# Designing a nanobody against FosX

The target is the fosfomycin resistance protein FosX from *Listeria innocua* serovar 6a.

Target sequence: MISGLSHITLIVKDLNKTTTFLEEIFDAEEIYSSGDDTFSLSKEKFFLIAGLWICIMEGESLQERTYNHIAFQIQAEEMDEYIERIKSLGMEIKPERSRVKGEGRSVYFYDYDNHLFELHAGTLEERLKRYHK

Starting nanobody, numbered sequentially along the chain: EVQLLESGGGEVQPGGSLRLSCAASGFTLGPAVNSWYRQAPGKQREWVSTIRKKGYTTYAESVKGRFTISRDNAKNTLYLQMSSLRAEDTAVYYCATKQLEVEKKKIVVQKYWGQGTLVTVKP

Structure prediction before any mutation:
């Protein structure tokens, strides 16, 4: 039986730059760095974001941007703080799309390697409850 | 038992200054994400400022350049220095902290709030 999500791996061009991105926006905790050791095919780092294991590995950026994304949950009252964090790193926030009333707010932004992230202020239960009425 | 106790609120003239304090007990502020929020009468509670483990600070646009968040790890106390106060800054100010905890073998984010301290900027 699948018991949960183990980790997500992202390929990034610059490990140090992405470390700052993860730490500044998501309060990521770096728990491992390969440094110059060759235990893997390329240099890598491991982070925890609210207990989720995120691995970044040095490699080529995605060639293009898509709507494939990772969404993290936040509280609605925290949204303005996260928006300021994203802006302070010079990241572009995508224009907000129209939402069904009561769906909860989101902000979308790309990292340096064309990975799309979302911060969502809402839960699946709240979304399904509103869709059924 | 985690407790956050705000102090330093009061009445002040426009253009005046106040320093708010938030004394923490039952946990250590340094490793946590520590924030100030405020709630004006008839409005929803809004974020004001945050300081994080590495000392990075962020501010709401409405308070940038006027408010300064800081933390004294030795005293386990969070501060908000407010200057150039305006009528729109009148609110109850809350200190809040977020930290990772283990609950039922899962890591969860827990958020704790103080009781608030009233700041009134007179007309």
């Amino acid at each position: 039986m699948i018991s949960g999500l183990s980790h997500i791996t992202l390929i990034v061009k610059d490990l140090n730059k992405t470390t700052t991105f993860l730490e500044e926006i998501f309060d990521a905790e770096e728990i491992y760095s390969s440094g110059d050791d060759t235990f893997s095919l390329s240099k890598e780092k491991f982070f925890l974001i609210a207990g989720l294991w995120i691995c970044i590995m040095e490699g080529e950026s995605l060639q293009e941007r898509t709507y494939n994304h990772i969404a993290f949950q936040i509280q609605a009252e925290e949204m303005d703080e996260y928006i300021e964090r994203i802006k302070s790193l010079g990241m572009e926030i995508k224009p907000e799309r129209s939402r069904v009333k009561g769906e909860g707010r989101s902000v979308y932004f790309y990292d340096y390697d064309n990975h799309l992230f979302e911060l969502h202020a809402g839960t699946l239960e709240e979304r399904l409850k509103r869709y059924h009425k | 038992e985690v407790q956050l106790l705000e102090s330093g609120g009061g009445e002040v003239q426009p253009g005046g200054s106040l320093r708010l304090s938030c004394a923490a007990s039952g946990f250590t502020l340094g490793p946590a994400v520590n924030s100030w929020y405020r709630q004006a009468p008839g409005k929803q509670r809004e974020w004001v400022s945050t300081i994080r483990k590495k000392g990075y600070t962020t501010y709401a646009e409405s308070v940038k350049g006027r408010f300064t968040i800081s933390r004294d790890n030795a005293k386990n106390t969070l501060y908000l220095q407010m200057s150039s106060l305006r009528a729109e800054d009148t609110a109850v100010y809350y200190c809040a902290t977020k930290q990772l905890e283990v609950e039922k073998k899962k890591i969860v984010v827990q958020k704790y709030w103080g009781q608030g301290t009233l700041v009134t900027v007179k007309p």

All structures and binding effects described here are computed predictions, and none has been measured.

## K111A

Lys111, in the binder's CDR3, forms salt bridges with the target's Glu77 and Glu78. What happens if it becomes alanine?

Predicted binding is probably reduced, so the starting design remains the running best. Ala111 has no lasting partner. The binder's Lys98 picks up the target's Glu77, but apparently cannot make up for the missing charge.

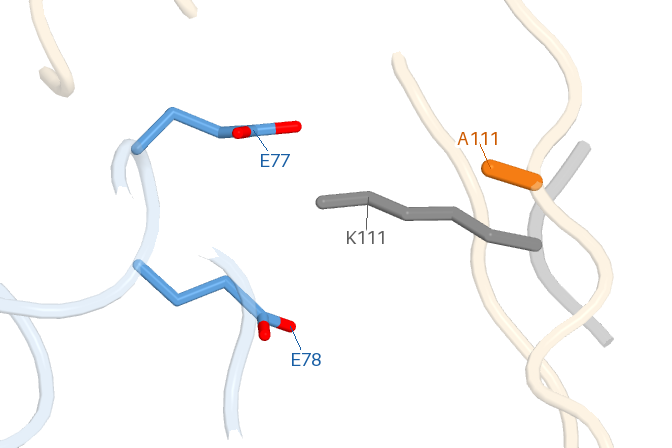
K111A beside the target's Glu77 and Glu78, with the old side chain gray, the new one orange and target residues blue. Dashes in these pictures mark polar contacts in a single prediction; some don't hold up in repeat predictions, and the text doesn't count them.

## Y59A

The binder's Tyr59, in CDR2, only grazes the target's Glu84. Does removing its ring matter?

The swap is predicted to be harmless, but brings no gain and is not kept. Alanine grazes the same residue, which suggests that the ring contributes little to the interface.

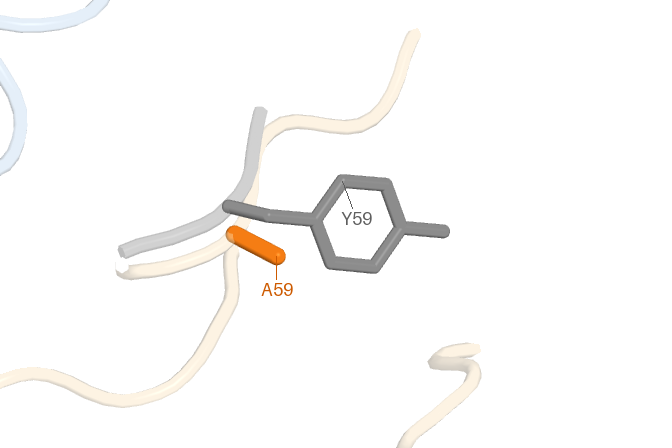
Y59A, with no target residue near enough to be drawn.

## S35T

Ser35, in the binder's CDR1, lies just within reach of the target's Glu81. What does threonine's extra methyl group do?

It is expected to hurt, and serine stays. Thr35 makes the same faint contact, but the binder's Arg45 loses its salt bridge to the target's Glu77, and the binder's Lys98 its hydrogen bond to the target's Tyr82. The added bulk may shift how the surfaces meet.

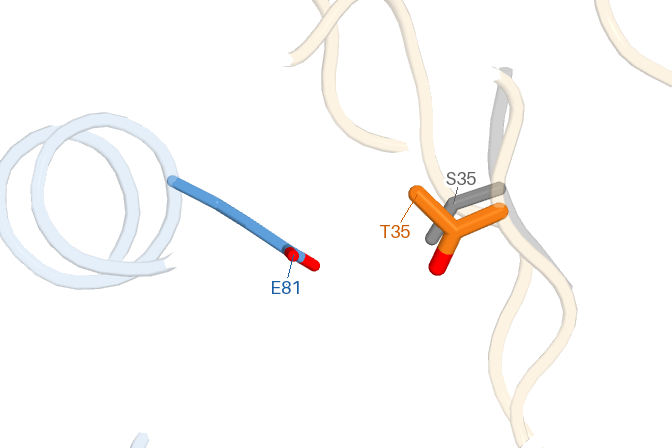
S35T next to the target's Glu81.

## T58Y

The binder's Thr58, in CDR2, brushes the target's Glu81 and Arg85. How does a much larger tyrosine fare?

The modelled interaction gets stronger, and this mutant becomes the running best. Tyr58 lies against the target's Arg85 and Ser88 and hydrogen-bonds to its Glu24, while the binder's Arg52 gains a bond to the target's Glu23 backbone. Tyrosine seems to span a gap that threonine cannot.

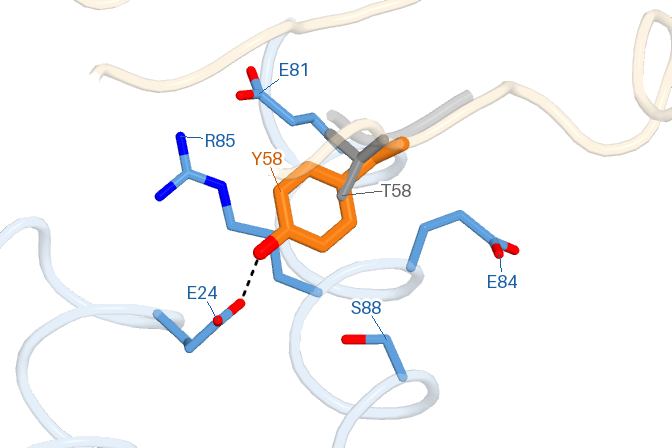
T58Y among the target's Glu24, Glu81, Glu84, Arg85 and Ser88.

## Y59R

The binder's Tyr59 sits at the edge of the target's Glu84. What if it becomes a positively charged arginine?

Predicted binding is essentially unchanged, and tyrosine stays. Arg59 forms no salt bridge, and the binder's Lys64 loses its own to that glutamate. An opposite charge nearby seems to offer little unless the side chains actually pair.

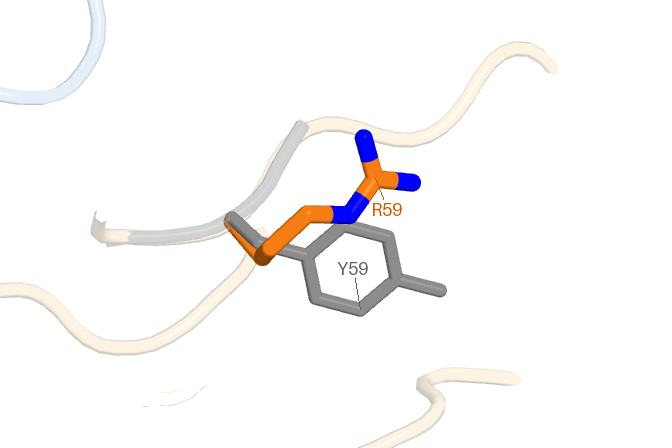
Y59R, with no target residue close enough to appear.

## V109L

Val109, in the binder's CDR3, rests against Ala50 in a target loop. Leucine is also hydrophobic, but is it interchangeable with valine here?

This mutant is less likely to bind, by the model, and is dropped. Although longer, Leu109 hardly reaches the alanine. Valine's compact shape probably fits this spot better.

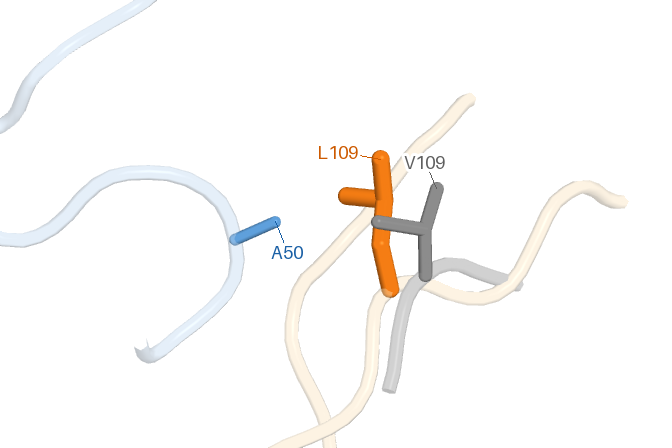
V109L beside the target's Ala50.

## K111A with Tyr58 in place

In the running best, the binder's Lys111 still pairs with the target's Glu77 and Glu78. What does alanine do in this setting?

The swap is predicted to be harmful, and lysine stays. Both salt bridges vanish, and the binder's Trp113 also loses contact with the target's Glu77. This acidic patch appears to need a polar partner.

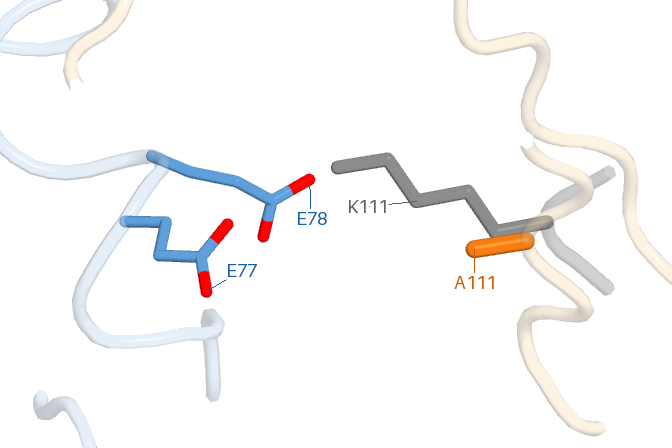
K111A with the target's Glu77 and Glu78.

## V109M

Suppose the binder's Val109, lying against the target's Ala50, becomes a flexible methionine. What follows?

The modelled interaction probably gets weaker, so valine is retained. Met109 finds no stable contact with the target. As with leucine, extra hydrophobic length does not seem to translate into better packing.

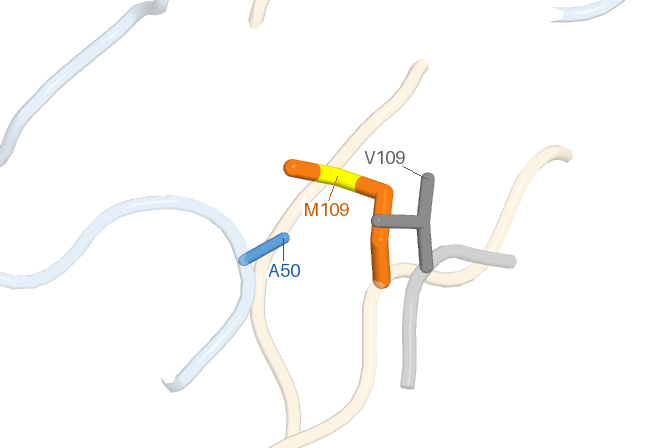
V109M near the target's Ala50.

## Y58F

The binder's Tyr58 hydrogen-bonds to the target's Glu24 and leans on its Arg85 and Ser88. How much changes if only the hydroxyl is removed?

Predicted binding is greatly reduced, and tyrosine stays. Phe58 keeps only the arginine contact, and the binder's Arg52 and Tyr56 no longer nestle against the target's Glu24. The hydroxyl may hold both the ring and its CDR2 neighbours in position.

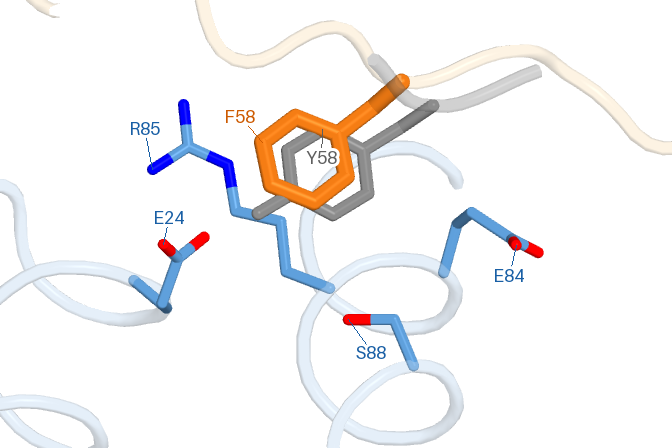
Y58F with the target's Glu24, Glu84, Arg85 and Ser88.

## R52T, Y56K, V109Q and K111P

In CDR2, the binder's Arg52 forms salt bridges with the target's Glu24 and Asp27, bonds to its Glu23 backbone and lies against its Arg85. The binder's Tyr56 also meets that Glu24. In CDR3, Val109 touches the target's Ala50, and Lys111 pairs with the target's Glu77 and Glu78. What if all four change together?

This mutant is far less likely to bind, by the model, and is discarded. It cannot be placed reliably on the target, so no new contacts can be read. Proline removes a charge and constrains the backbone, but no single swap can be blamed.

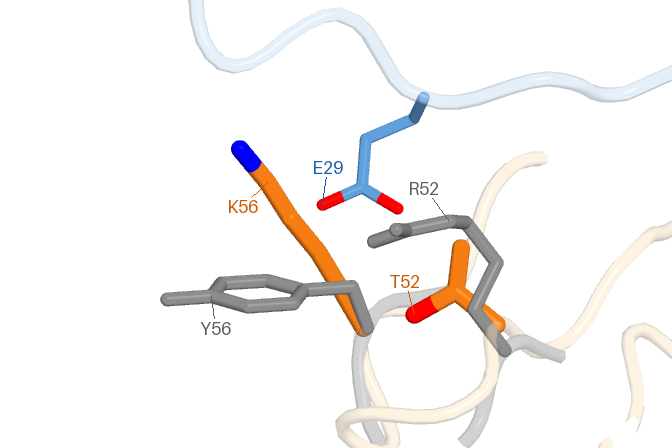
R52T and Y56K near the target's Glu29, with the old binder laid onto the new pose.

## E103I

Glu103, in the binder's CDR3, has no consistent contact with the target. What does trading its charge for isoleucine achieve?

Predicted binding stays about the same, and the swap is not adopted. Ile103 finds no partner either, so this position probably lies outside the working interface.

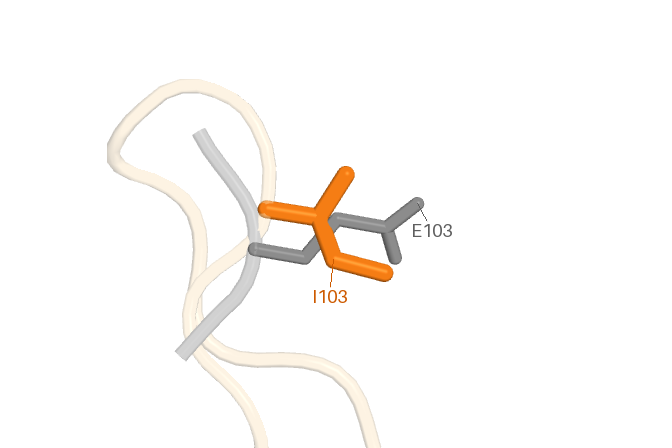
E103I, with no target residue within drawing distance.

## K111E

What if the binder's Lys111, paired with the target's Glu77 and Glu78, has its charge reversed?

The swap is expected to hurt badly and is rejected. Glu111 hydrogen-bonds to the target's Gln75, but loses both salt bridges and sits near the target's Glu77. Repulsion on top of lost attraction would explain a larger penalty than alanine's.

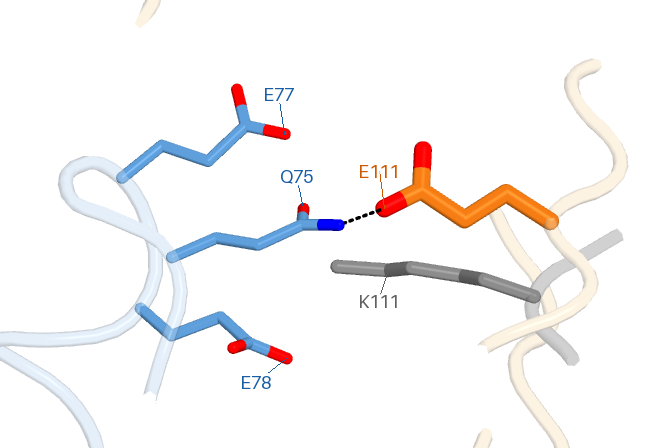
K111E facing the target's Gln75, Glu77 and Glu78.

## Y56N

The ring of the binder's Tyr56, in CDR2, rests on the target's Glu24. How does a small, polar asparagine compare?

Predicted binding is improved, and Y56N joins T58Y in the running best. Asn56 hydrogen-bonds to the glutamate, while the binder's Tyr58 gives up its own bond to it. An amide donor may suit this carboxylate better than an aromatic ring does.

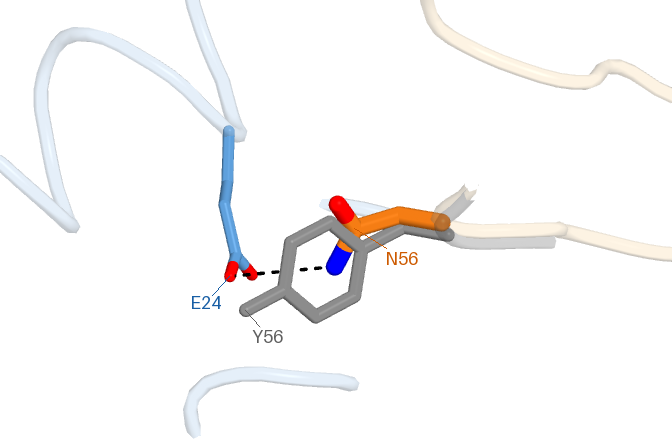
Y56N beside the target's Glu24.

## K111H

In the new running best, the binder's Lys111 pairs only with the target's Glu78. What happens with histidine?

The swap is predicted to be harmless, with no gain, so lysine stays. His111 hydrogen-bonds to the same glutamate and touches the target's Gln75, while the binder's Lys98 gains a salt bridge to the target's Glu81. A hydrogen-bond donor can apparently stand in for a full charge here.

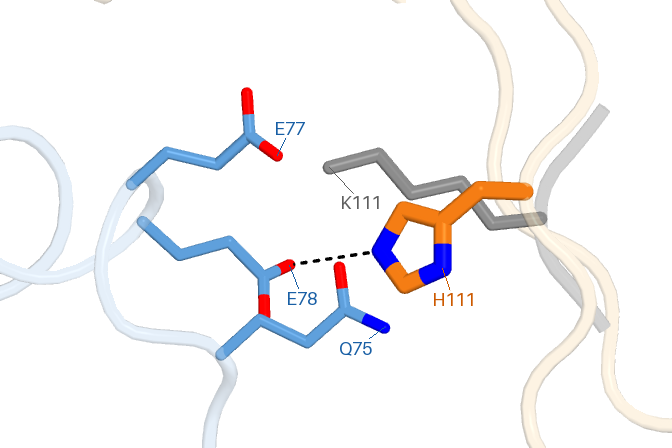
K111H among the target's Gln75, Glu77 and Glu78.

## R52T, K98R, V109Q and K111A

The binder's Arg52 now contacts the target's Glu23, Glu24, Asp27 and Arg85. In CDR3, Lys98 and Lys111 pair with the target's Glu78, Lys98 also bonds to the target's Tyr82, and Val109 meets the target's Ala50. What comes of replacing these four binder residues?

The modelled interaction gets much weaker, and the mutant is dropped. No dependable bound arrangement emerges, so contacts cannot explain the loss. K111A is a suspect, given its earlier results, but is not isolated here.

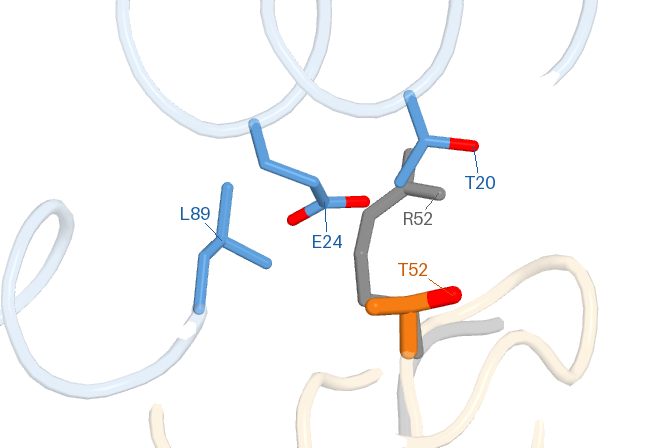
R52T with the target's Thr20, Glu24 and Leu89, the old binder superimposed on the new pose.

## K98M

The binder's Lys98 bonds to the target's Glu78 and Tyr82, but also sits near the target's positive Arg85. How does methionine, similar in size but uncharged, shift that balance?

It is predicted to be very harmful and is not kept. The binder no longer settles into a trustworthy position. The salt bridge and hydrogen bond probably matter far more than any relief from repulsion.

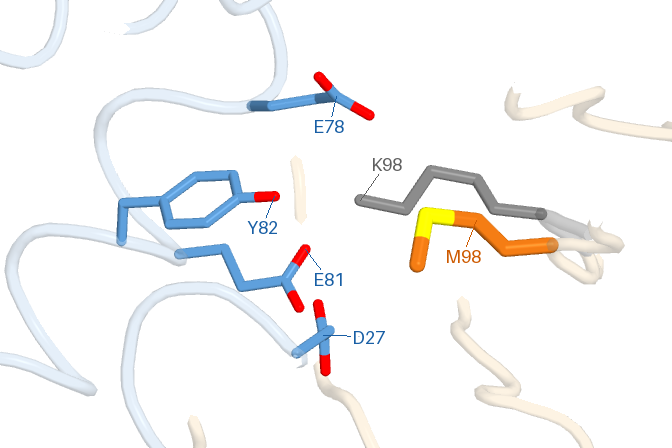
K98M with the target's Asp27, Glu78, Glu81 and Tyr82.

## Y58S

The binder's Tyr58 now just lies against the target's Arg85 and Ser88. What if it becomes serine, which has a hydroxyl but no ring?

Predicted binding is reduced, and tyrosine stays. Ser58 scarcely reaches the arginine and loses the other contact. Together with the threonine and phenylalanine results, this suggests that the position favors both a ring and a hydroxyl at its tip.

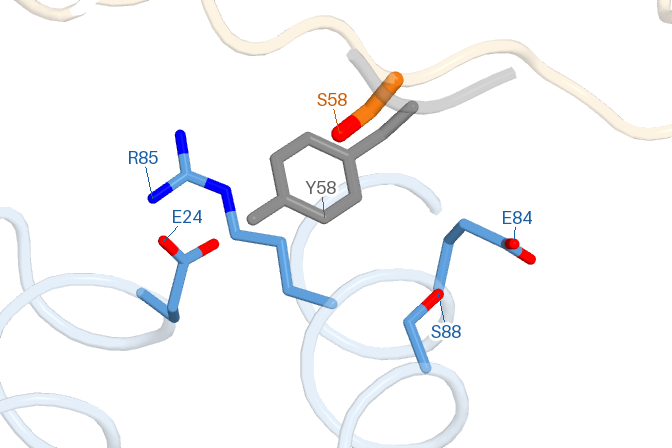
Y58S near the target's Glu24, Glu84, Arg85 and Ser88.

## R52T, N56K, K98R and V109Q

The binder's Arg52 contacts the target's Glu23, Glu24, Asp27 and Arg85, and the binder's Asn56 bonds to that same Glu24. In CDR3, Lys98 holds the target's Glu78 and Tyr82, and Val109 touches the target's Ala50. How does this set of four swaps fare?

It is expected to help slightly, and all four enter the running best. Lys56 forms a salt bridge with the target's Glu24, whose backbone now bonds to the binder's Tyr58. Arg98 keeps lysine's partners and adds a salt bridge to the target's Glu81. Thr52 and Gln109 make only glancing contacts.

The new bridges may offset what positions 52 and 109 lose, though no swap can be credited alone. Unlike both earlier four-swap mutants, this one retains Lys111.

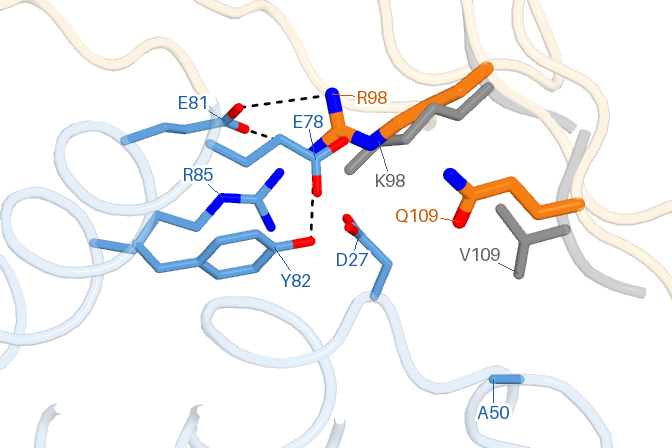
K98R and V109Q with the target's Asp27, Ala50, Glu78, Glu81, Tyr82 and Arg85.

## V33Y

Val33, in the binder's CDR1, now only skims the target's Asp27, Glu81 and Arg85. What does tyrosine do here?

The modelled interaction gets weaker, and valine stays. Tyr33 presses against the target's Asp27 and hydrogen-bonds to it, but the binder's Arg45 and Ile107 lose the target's Glu77 and Gly51, respectively. The ring may gain its local contact by displacing other parts of the binder.

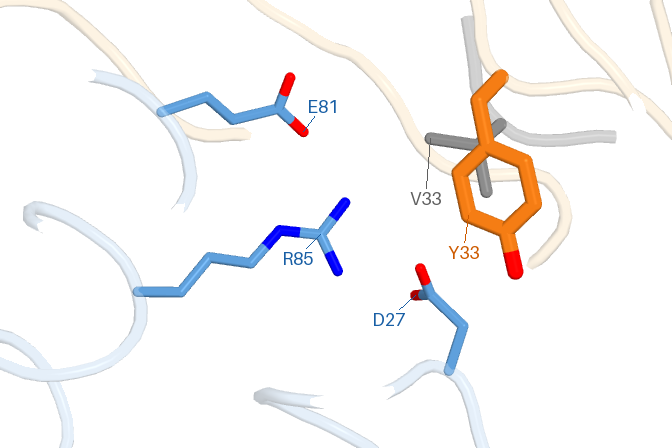
V33Y beside the target's Asp27, Glu81 and Arg85.

## What FosX wants from a binder

The best design overall carries R52T, Y56K, T58Y, K98R and V109Q. Its predicted binding is greatly improved over the start, and its interface is modelled with confidence.

Final sequence: EVQLLESGGGEVQPGGSLRLSCAASGFTLGPAVNSWYRQAPGKQREWVSTITKKGKTYYAESVKGRFTISRDNAKNTLYLQMSSLRAEDTAVYYCATRQLEVEKKKIVQQKYWGQGTLVTVKP

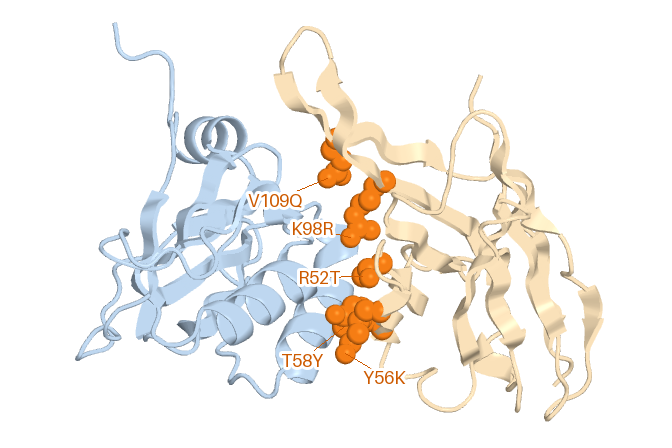
The whole final complex, with the target pale blue, the binder pale orange and side chains that differ from the start as orange spheres.

The site is largely helical and rich in glutamate, and the predictions favor positive side chains placed to pair with it. The binder's Lys54, Lys56, Arg45 and Lys64 meet the target's Glu23, Glu24, Glu77 and Glu84, respectively. Binder position 98 wants lysine or arginine for the target's Glu78 and Tyr82. Position 111 wants lysine, or a donor such as histidine, facing the target's Glu78.

Among uncharged residues, the predictions favor tyrosine at binder position 58, reaching from the target's Arg85 and Ser88 to its Glu24. The binder's Tyr37, Trp47, Thr50 and Trp113 cover the target's helix from Glu77 to Glu84, and the binder's Leu100 and Ile107 cover the target's Ala50 and Gly51, though no swap tests these six positions.

The predictions argue against removing the charge at binder position 98, placing alanine or glutamate at 111, adding bulk at 33 or 35, or using longer hydrophobic side chains at 109. The swaps tried at 59 and 103 make little difference.